A binder at this site on the ricin B-related lectin from Cordyceps had two chemical problems to solve. It had to cover aromatic and aliphatic side chains, and it had to accommodate the polar, often acidic loops around them, where burying a group without a partner is costly. The starting point was a 63-residue minibinder with an N-terminal loop and three helices. All structures and changes in binding described here were predicted computationally, and none was observed in an experiment.

Target sequence: MTFPDGEFLIRNRASGRCLDVAYMSTEAGGSVIAWEAKSDDEDASNQRWRFEDGQLINCHSGLALCFNQIEGESGATQEERNGSDGQIFEYSDGIIRLASHPEFVVGEWEGDVKIAHDDESDPARRWEC

Starting binder sequence: QRKLNIPPTEKEMREYVEYFRRQVAKTMKKYGLSYEEAIEFLMARVPFYFSDEFAEYLRRLVQ

This is the structural model for those sequences.
């Protein structure tokens, strides 16, 4: 299964938190975190994403989910779309991977979004879209 | 109580204040609330990863 068409939430299986551009930021370098899903009465555009050309684009900022260092424990930011390896993702079986570095998967621990090697026993490395 | 330890930049703070003011105005119109009622409505419902001190500061700044 791939990412859905249109706009979607990216929700962690362990925590129920979703990918969120912190502070409604429109700045490159702004932090991408995991946070409680906003209610229908709120502007949740910073928690909505679309999938285009291998990139996950935030619907509030128009910026791409990015890992600037392709190494374990590297944290998530949003950046101008540049097609670097840290911005190109694949989704399959609940796993979000860097397409050119498939040993790295996205996970979330206490709101911190990072890449790490996969661990099939850890639902923090699994996402519903 | 899960709060983020990443402080906003000064630019992010300014932009968030302007965003919050717009949300207050929309809430007042949508629900027929007073200014103070709309602030309380939003502060109870917005996912809030600011410190309690910043939350109170934000409430005062948007007045």
């Amino acid at each position: 299964m791939t990412f859905p068409d249109g706009e979607f939430l990216i929700r962690n299986r362990a925590s129920g938190r979703c990918l969120d551009v912190a502070y409604m930021s429109t700045e490159a370098g702004g932090s991408v975190i995991a946070w409680e899903a906003k209610s229908d009465d709120e502007d949740a555009s910073n928690q909505r994403w679309r999938f285009e050309d291998g990139q996950l684009i935030n619907c509030h900022s128009g910026l791409a989910l990015c890992f600037n260092q392709i190494e374990g424990e590297s944290g998530a930011t949003q950046e101008e779309r540049n097609g670097s390896d840290g911005q190109i993702f694949e989704y399959s079986d609940g796993i979000i991977r860097l397409a050119s570095h498939p040993e790295f998967v996205v996970g979330e621990w206490e709101g911190d979004v990072k890449i790490a090697h996969d661990d099939e026993s850890d639902p923090a490395r699994r996402w519903e879209c | 109580q899960r709060k983020l330890n990443i402080p906003p930049t000064e630019k992010e703070m300014r932009e968030y204040v302007e965003y919050f003011r717009r949300q207050v105005a929309k809430t007042m119109k949508k629900y027929g609330l007073s200014y103070e009622e709309a602030i309380e409505f939003l502060m109870a419902r917005v996912p809030f990863y600011f410190s309690d001190e910043f939350a109170e500061y934000l409430r005062r700044l948007v007045q």

In the starting model, the binder's N-terminal loop lay along the target's Tyr23 and Ile33, its first helix ran past the target's Tyr23–Glu27 loop toward Asp41 and Asp43, and its second helix reached the target's Trp35. Every substitution was made in the binder, and each variant was compared with the running best, initially this starting design.

## Round 1: Y16Q and Q23R

In the binder's first helix, Tyr16 rested against the target's Tyr23 and Met24, while Gln23 only grazed the target's Asp43. Due to Y16Q and Q23R, the predicted interaction was undermined. The variant could not be placed on the target with confidence. Glutamine may have been a poor replacement for a ring lying against nonpolar side chains, but the two effects could not be separated.

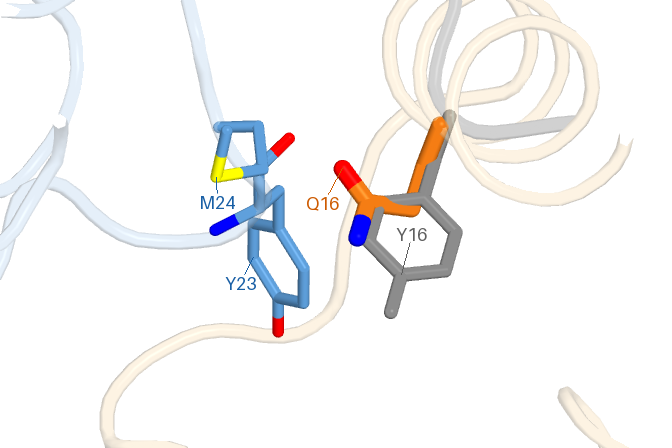
Y16Q near the target's Tyr23 and Met24, with the variant laid onto the earlier pose and, as in all close-ups, the old side chain gray, the new one orange and target residues blue. Here and below, any dashes link polar atoms that lie close in one sampled model; only those that persist from model to model count as bonds in the text.

## Round 2: E12F and Q23R

Here Q23R accompanied E12F, also in the first helix. The binder's Glu12 had touched the target's Tyr23 and Ser25, hydrogen-bonding to the serine despite the like charge of the target's Glu27 nearby. The computed call for the pair was that binding went down. Again no reliable pose emerged. Phenylalanine would remove the repulsion but also the hydrogen bond, although Q23R, common to both rounds, was equally suspect.

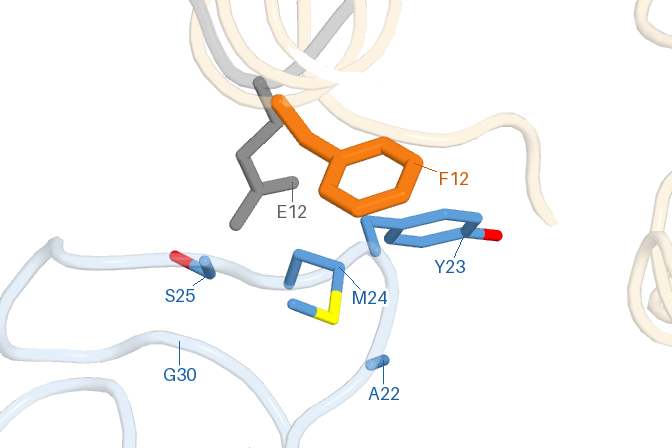
E12F, overlaid on the earlier pose, beside the target's Tyr23, Met24 and Ser25.

## Round 3: E12F

E12F alone replaced the glutamate that hydrogen-bonded to the target's Ser25. When placed in the running best, it shifted predicted binding unfavorably. The pose was once more uncertain, so this substitution was harmful without Q23R. A bulky ring unable to pair with the serine hydroxyl probably suited this polar loop poorly.

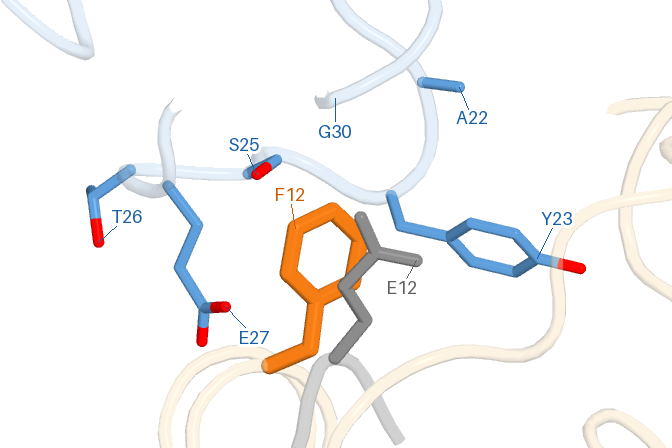
E12F with the target's Tyr23, Ser25, Thr26 and Glu27.

## Round 4: E15N, A25E, Y49D and Y57R

The binder's Glu15 hydrogen-bonded to the target's Thr26. Its Tyr49, in the second helix, lay against the target's Ala22, Tyr23, Ile33 and Trp35 and bonded to the Tyr23 backbone, whereas its Ala25 and Tyr57 had no steady contact. The modelled outcome for E15N, A25E, Y49D and Y57R, relative to the running best, was a gain, and all four were carried forward.

Asn15 only brushed the target's Thr26, Asp49 retained just Trp35 and sat near the like-charged Glu36, and the other two new residues stayed off the target. The binder's Pro47 left the target's Trp35, while its Leu4 reached that ring and its Arg2 met the target's Glu110. A better-seated N-terminal loop may have compensated for the lost tyrosine, but no single substitution could be credited.

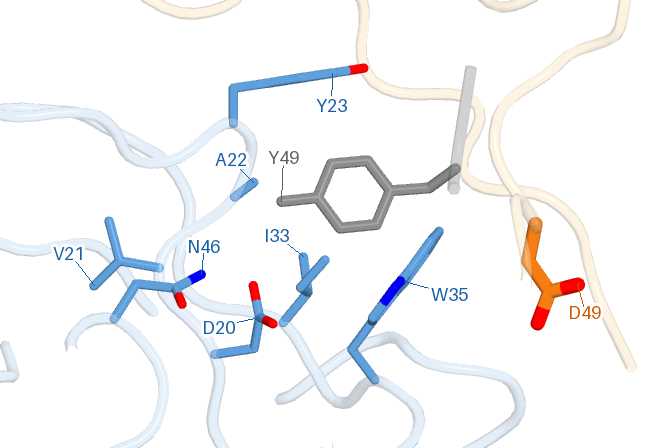
Y49D among the target's Ala22, Tyr23, Ile33 and Trp35.

## Round 5: R45K

Arg45, in the binder's second helix, formed a salt bridge with the target's Asp41. The model estimated that R45K left binding essentially unchanged, and it was not retained. Lys45 hydrogen-bonded to the target's Ser39 instead, and the binder's Tyr19 gained a hydrogen bond to the target's Lys38. These polar exchanges may have roughly cancelled.

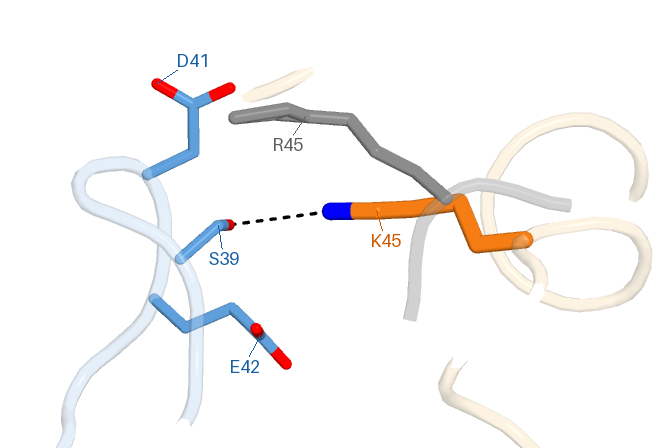
R45K near the target's Ser39, Asp41 and Glu42.

## Round 6: T9K and E12N

The binder's Thr9, just before the first helix, had no steady contact, while its Glu12 touched and hydrogen-bonded to the target's Ser25. Due to T9K and E12N, the predicted interaction was severely undermined. No dependable pose was found. Asparagine is shorter than glutamate and uncharged, and may have paired less well with the serine, though the lysine could also have contributed.

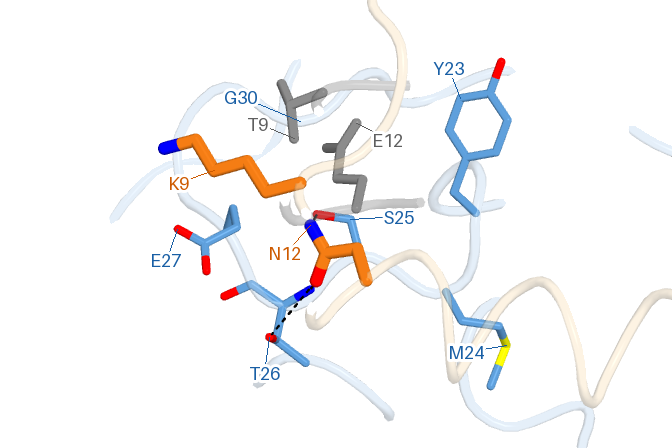
E12N and T9K along the target's Tyr23–Glu27 loop.

## Round 7: E12P and F50L

E12P again replaced the partner of the target's Ser25, and F50L replaced a binder loop residue that contacted the target's Tyr23 and Trp35. The model's call for the pair was that binding fell sharply. It could not settle on a pose. Proline offers no side-chain hydrogen bond and can distort a helix, while leucine lacks a flat face for aromatic neighbours, so either might have been responsible.

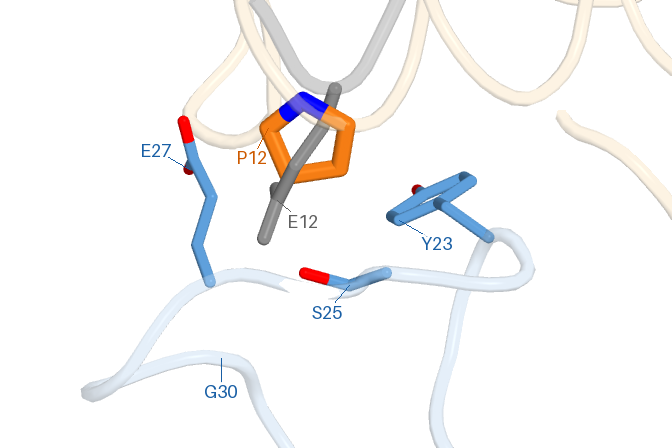
E12P, superimposed on the earlier pose, with the target's Tyr23, Ser25 and Glu27.

## Round 8: F41L and R45K

In the binder's second helix, Phe41 had no steady target contact and Arg45 paired with the target's Asp41. F41L and R45K, when placed in the running best, shifted predicted binding very favorably, and both were kept.

Leu41 remained off the target, and Lys45 just reached the target's Glu42. Elsewhere, the binder's Asn15 gained a hydrogen bond to the target's Thr26, and its Arg22 a salt bridge to the target's Asp43. Its Lys11 lost a salt bridge to the target's Glu27, and its Tyr16 left the target's Met24. Because R45K alone had been neutral, the gain pointed to F41L or to the combination, perhaps through altered packing within the binder that repositioned the first helix.

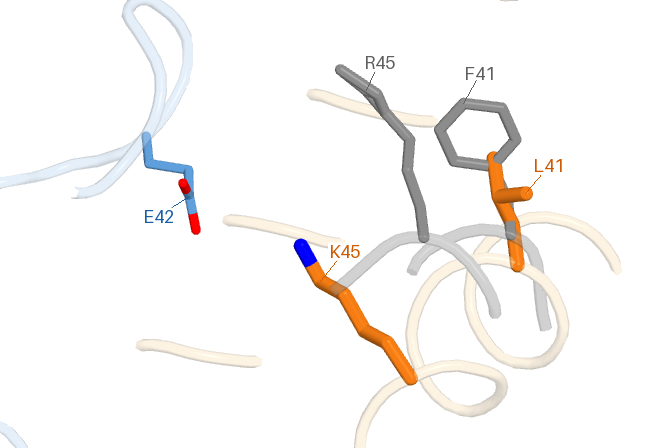
R45K and F41L, with the old binder laid onto the new pose and the target's Glu42 drawn.

## Round 9: E53S

Glu53, in the binder's third helix, had no steady contact with the target. The computed outcome for E53S, against the running best, was a large loss. Ser53 made no contact either, but the bridge from the binder's Arg22 to the target's Asp43 disappeared. Serine favors helices less than glutamate does, so an indirect structural effect was plausible, though the contacts gave no direct explanation.

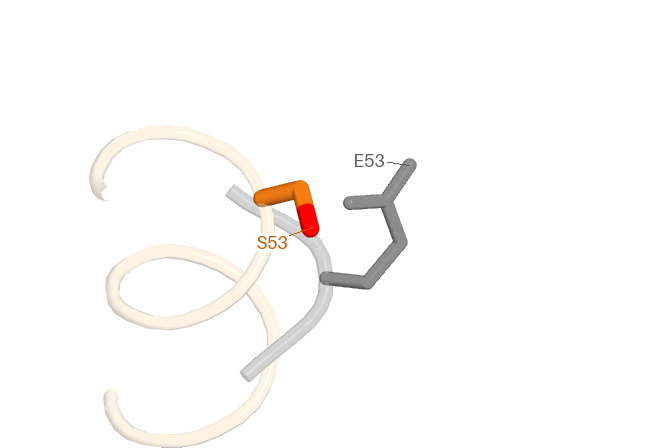
E53S, with no target residue close enough to be drawn.

## Round 10: E18A

Glu18, in the binder's first helix, likewise lacked a steady partner on the target. The model estimated that E18A did not appreciably change binding, and the running best stood. Alanine made no contact either, and probably preserved the helix at a position where the charge mattered little.

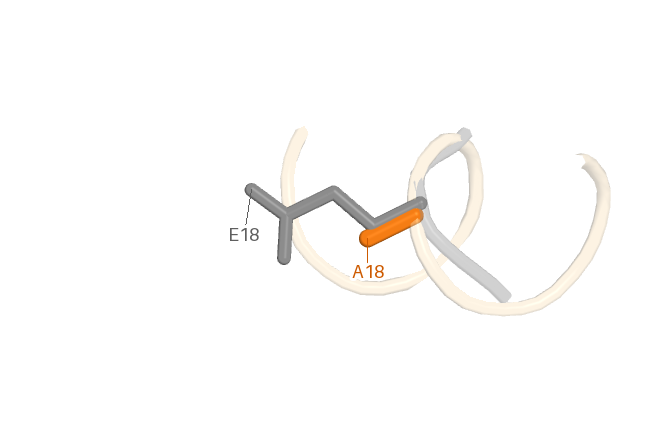
E18A, with no target residue within drawing range.

## Round 11: R2P, I6L, P8I and Y19N

The binder's Arg2 touched the target's Glu110, hydrogen-bonded to its backbone and formed a salt bridge with the target's Asp112. The binder's Ile6 made a backbone hydrogen bond to the target's Tyr23, against which Pro8 rested. Its Tyr19 contacted the target's Met24 and Asp43 and bonded to Lys38. Due to R2P, I6L, P8I and Y19N, the modelled interaction was greatly weakened.

Pro2 touched the target's Arg17 and Glu110 without polar bonds, and Asn19 had only a hydrogen bond to the target's Asp43. Ile8 stayed against the target's Tyr23, while Leu6 kept its backbone bond and added contacts with the target's Tyr23, Ser31 and Ile33. The lost charge and aromatic surface may have outweighed that added packing.

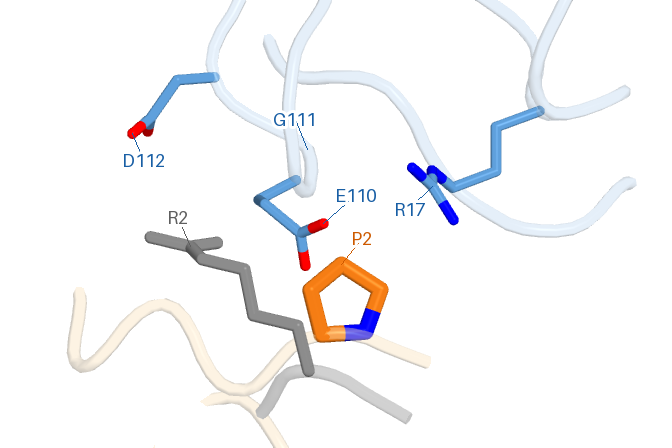
R2P beside the target's Arg17, Glu110, Gly111 and Asp112.

## Round 12: P8I and K30G

The binder's Pro8 lay against the target's Tyr23, and its Lys30, in the first helix, paired with the target's Asp41. The predicted call for P8I and K30G was that binding dropped steeply. Ile8 still touched the tyrosine, but Gly30 had no partner and the pose shifted. The binder's Leu4 moved from the target's Tyr23 to Gly111, its Ile6 gained packing, and its Asn15 and Arg22 lost their bonds to the target's Thr26 and Asp43. Losing both a rigid proline and a charged anchor plausibly let the binder slide.

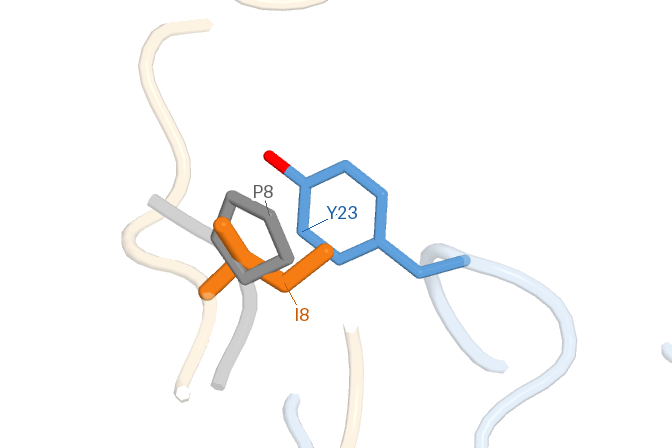
P8I against the target's Tyr23.

## Round 13: R2D, L4K, I6Y and P8G

In the binder's N-terminal loop, Arg2 engaged the target's Glu110 and Asp112, Leu4 covered the target's Tyr23, Ile33 and Trp35, and Ile6 and Pro8 both met the target's Tyr23. R2D, L4K, I6Y and P8G, when introduced into the running best, shifted predicted binding very unfavorably. No trustworthy pose remained. Likely causes included an acid facing acids, a charge on a hydrophobic patch and a more flexible backbone, none of them tested alone.

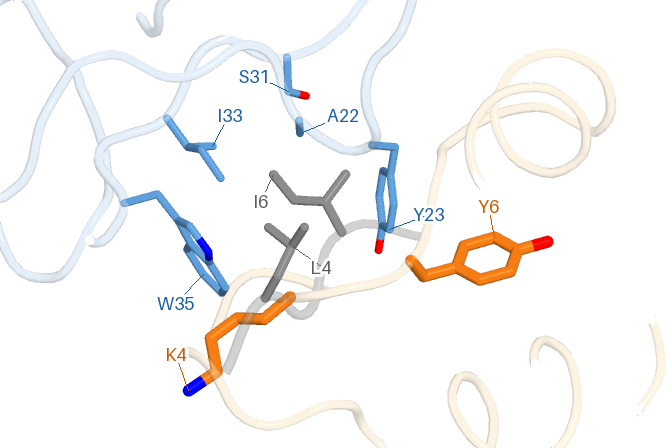
L4K and I6Y, laid onto the earlier pose, near the target's Tyr23, Ile33 and Trp35.

## Round 14: P7K and D49K

The binder's Pro7 made only glancing contact with the target's Tyr23, and its Asp49 touched the target's Trp35. The modelled outcome for P7K and D49K, compared with the running best, was a loss. Lys7 still grazed the tyrosine, and Lys49 kept the tryptophan contact while adding a salt bridge to the target's Glu36. The binder's Ile6 reached the target's Ser31 and its Lys11 paired with the target's Glu27, but its Arg22 released the target's Asp43. The new ion pairs may not have made up for that loss or for a less constrained loop.

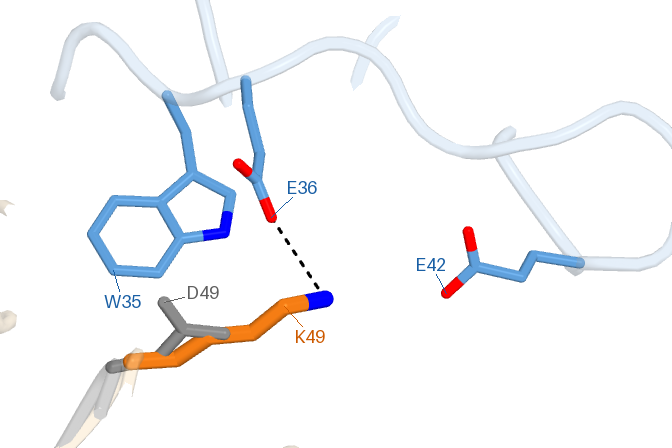
D49K with the target's Trp35, Glu36 and Glu42.

## Round 15: P7I

P7I alone replaced the proline that skimmed the target's Tyr23. The model estimated that it greatly diminished binding. Ile7 touched the ring just as lightly, but the binder's Leu4 left the target's Tyr23 for Gly111, its Ile6 settled against the target's Tyr23 and Ser31, and its Arg22 lost the bridge to the target's Asp43. Proline probably mattered for shaping the loop more than for its own contact, a reading consistent with the previous round.

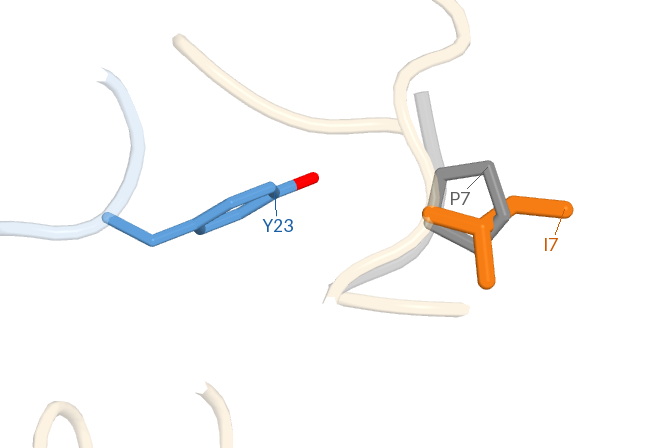
P7I beside the target's Tyr23.

## Round 16: N15D and F50Y

The binder's Asn15 hydrogen-bonded to the target's Thr26, and its Phe50 lay against the target's Tyr23. Due to N15D and F50Y, the predicted interaction was undermined. Asp15 scarcely reached the threonine, whereas Tyr50 contacted the target's Tyr23 and Trp35 and bonded to the Tyr23 backbone. The binder's Tyr16 regained the target's Met24, but its Arg22 again lost the target's Asp43. Exchanging an amide that can donate hydrogen bonds for a carboxylate near an acidic loop may have cost more than the tyrosine offered.

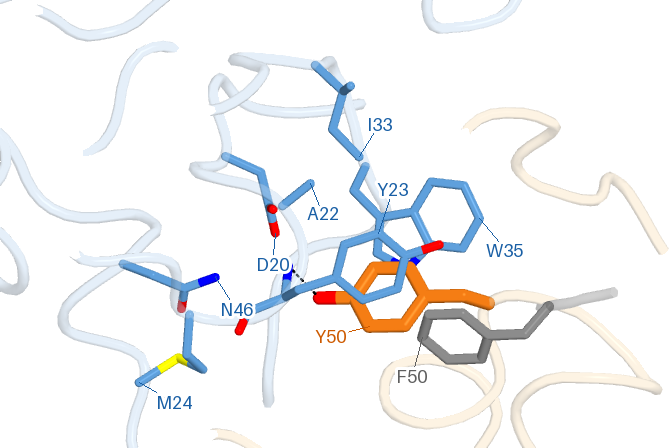
F50Y among the target's Ala22, Tyr23, Met24 and Trp35.

## Round 17: P47E

Pro47, in the binder's second helix, no longer had a steady target contact. The computed call for P47E was that binding went up, and it was carried forward. Glu47 had no steady contact either, but the binder's Lys45 formed a salt bridge with the target's Glu36, its Asn15 bonded to the backbone of the target's Met24, and its Glu12 touched the target's Tyr23. Removing a proline may have relaxed the helix and improved the placement of other side chains.

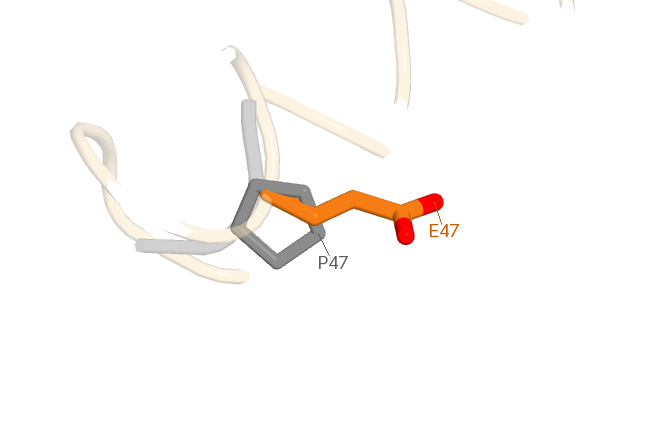
P47E, with no target residue near enough to appear.

## Round 18: R2M and E12D

The binder's Arg2 now formed a salt bridge with the target's Glu110, and its Glu12 touched the target's Tyr23 and Ser25, bonding to the serine near the like-charged Glu27. R2M and E12D, when placed in the running best, shifted predicted binding strongly for the worse.

Met2 touched the target's Arg17 and Glu110 but could form no ion pair. Asp12 kept the tyrosine contact and the hydrogen bond, though it no longer packed against the serine. The binder's Gln1 released the target's Trp35 and Glu36, and its Thr9 lost a hydrogen bond to the target's Glu27, which paired with Lys11 instead. A loosened N-terminus, a shorter acid or both could have explained the result.

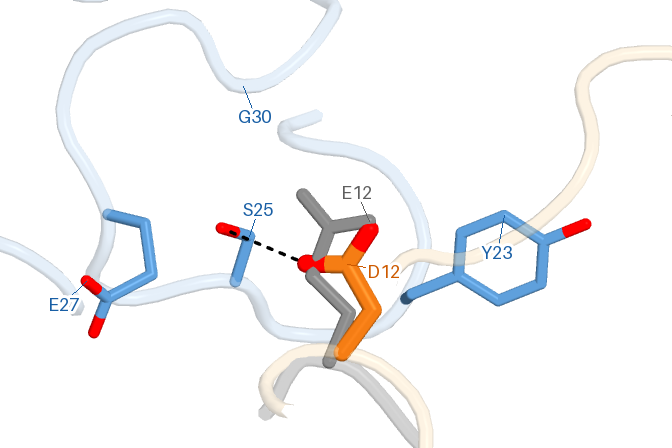
E12D near the target's Tyr23, Ser25 and Glu27.

## Round 19: I6L and K11H

The binder's Ile6 made its backbone hydrogen bond to the target's Tyr23, and its Lys11 rested against the target's Glu27. The predicted outcome for I6L and K11H, relative to the running best, was a loss. Both contacts survived, while the binder's Tyr16 gained the target's Met24 and its Phe50 lost the target's Trp35. Histidine's weaker positive charge or leucine's different branching may have mattered, but the contacts did not settle the cause.

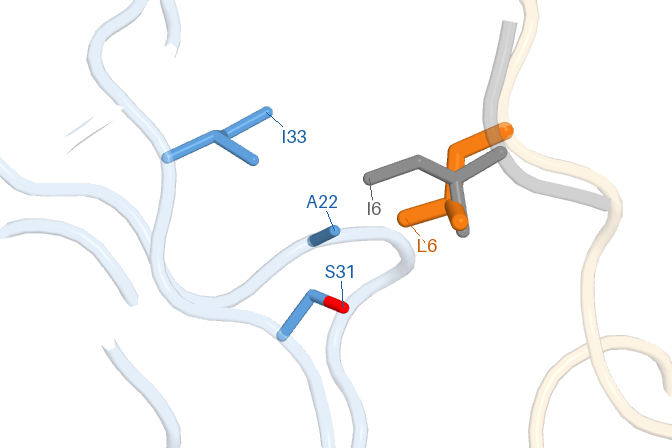
I6L near the target's Ala22, Ser31 and Ile33.

## The final design and the target's preferences

The best design overall came from round 17 and carried E15N, A25E, F41L, R45K, P47E, Y49D and Y57R. It was predicted to bind far better than the starting design, with a confidently modelled interface.

Final binder sequence: QRKLNIPPTEKEMRNYVEYFRRQVEKTMKKYGLSYEEAIELLMAKVEFDFSDEFAERLRRLVQ

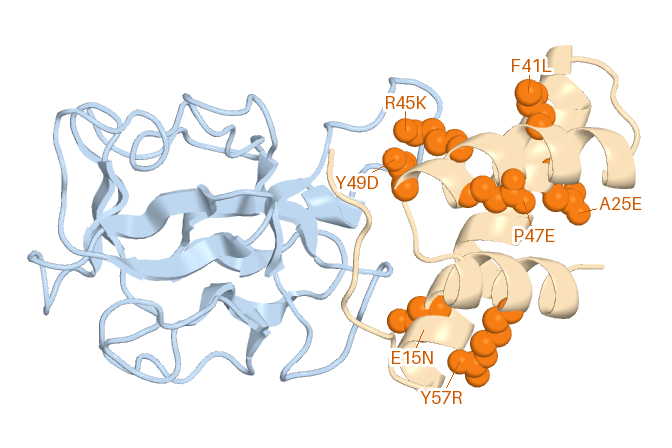
The final complex, with the target pale blue, the binder pale orange and side chains that differ from the start shown as orange spheres.

The predictions favored nonpolar cover for the target's Tyr23, Ile33 and Trp35. The binder's Leu4 spanned all three, its Phe50 met both rings, and its Pro8, Tyr16 and Phe54 gathered around the tyrosine, which also hydrogen-bonded to the Ile6 backbone. Along the adjoining target loop, they favored polar side chains of suitable reach: the binder's Glu12 for Ser25, its Asn15 for Thr26 and the Met24 backbone, and its Thr9 for Glu27. Every variant that replaced Glu12 fared worse, although only phenylalanine was tested alone.

At the acidic rim, the favored design paired the binder's Arg2, Arg22, Lys30 and Lys45 with the target's Glu110, Asp43, Asp41 and Glu36, respectively, while its Tyr19 linked the target's Met24, Lys38 and Asp43. Loss of the Arg22 bridge repeatedly accompanied weaker predicted binding, yet extra salt bridges elsewhere did not ensure a gain. Many of these assignments rested on modelled contacts and combined substitutions.

Positions with little or no target contact also counted. The predictions favored proline at binder position 7, glutamate at 47 and 53, and leucine at 41 alongside Lys45. They argued against loosening the N-terminal loop, removing the positive charges that faced the target's acids, or putting a bulky hydrophobic residue opposite the target's Ser25.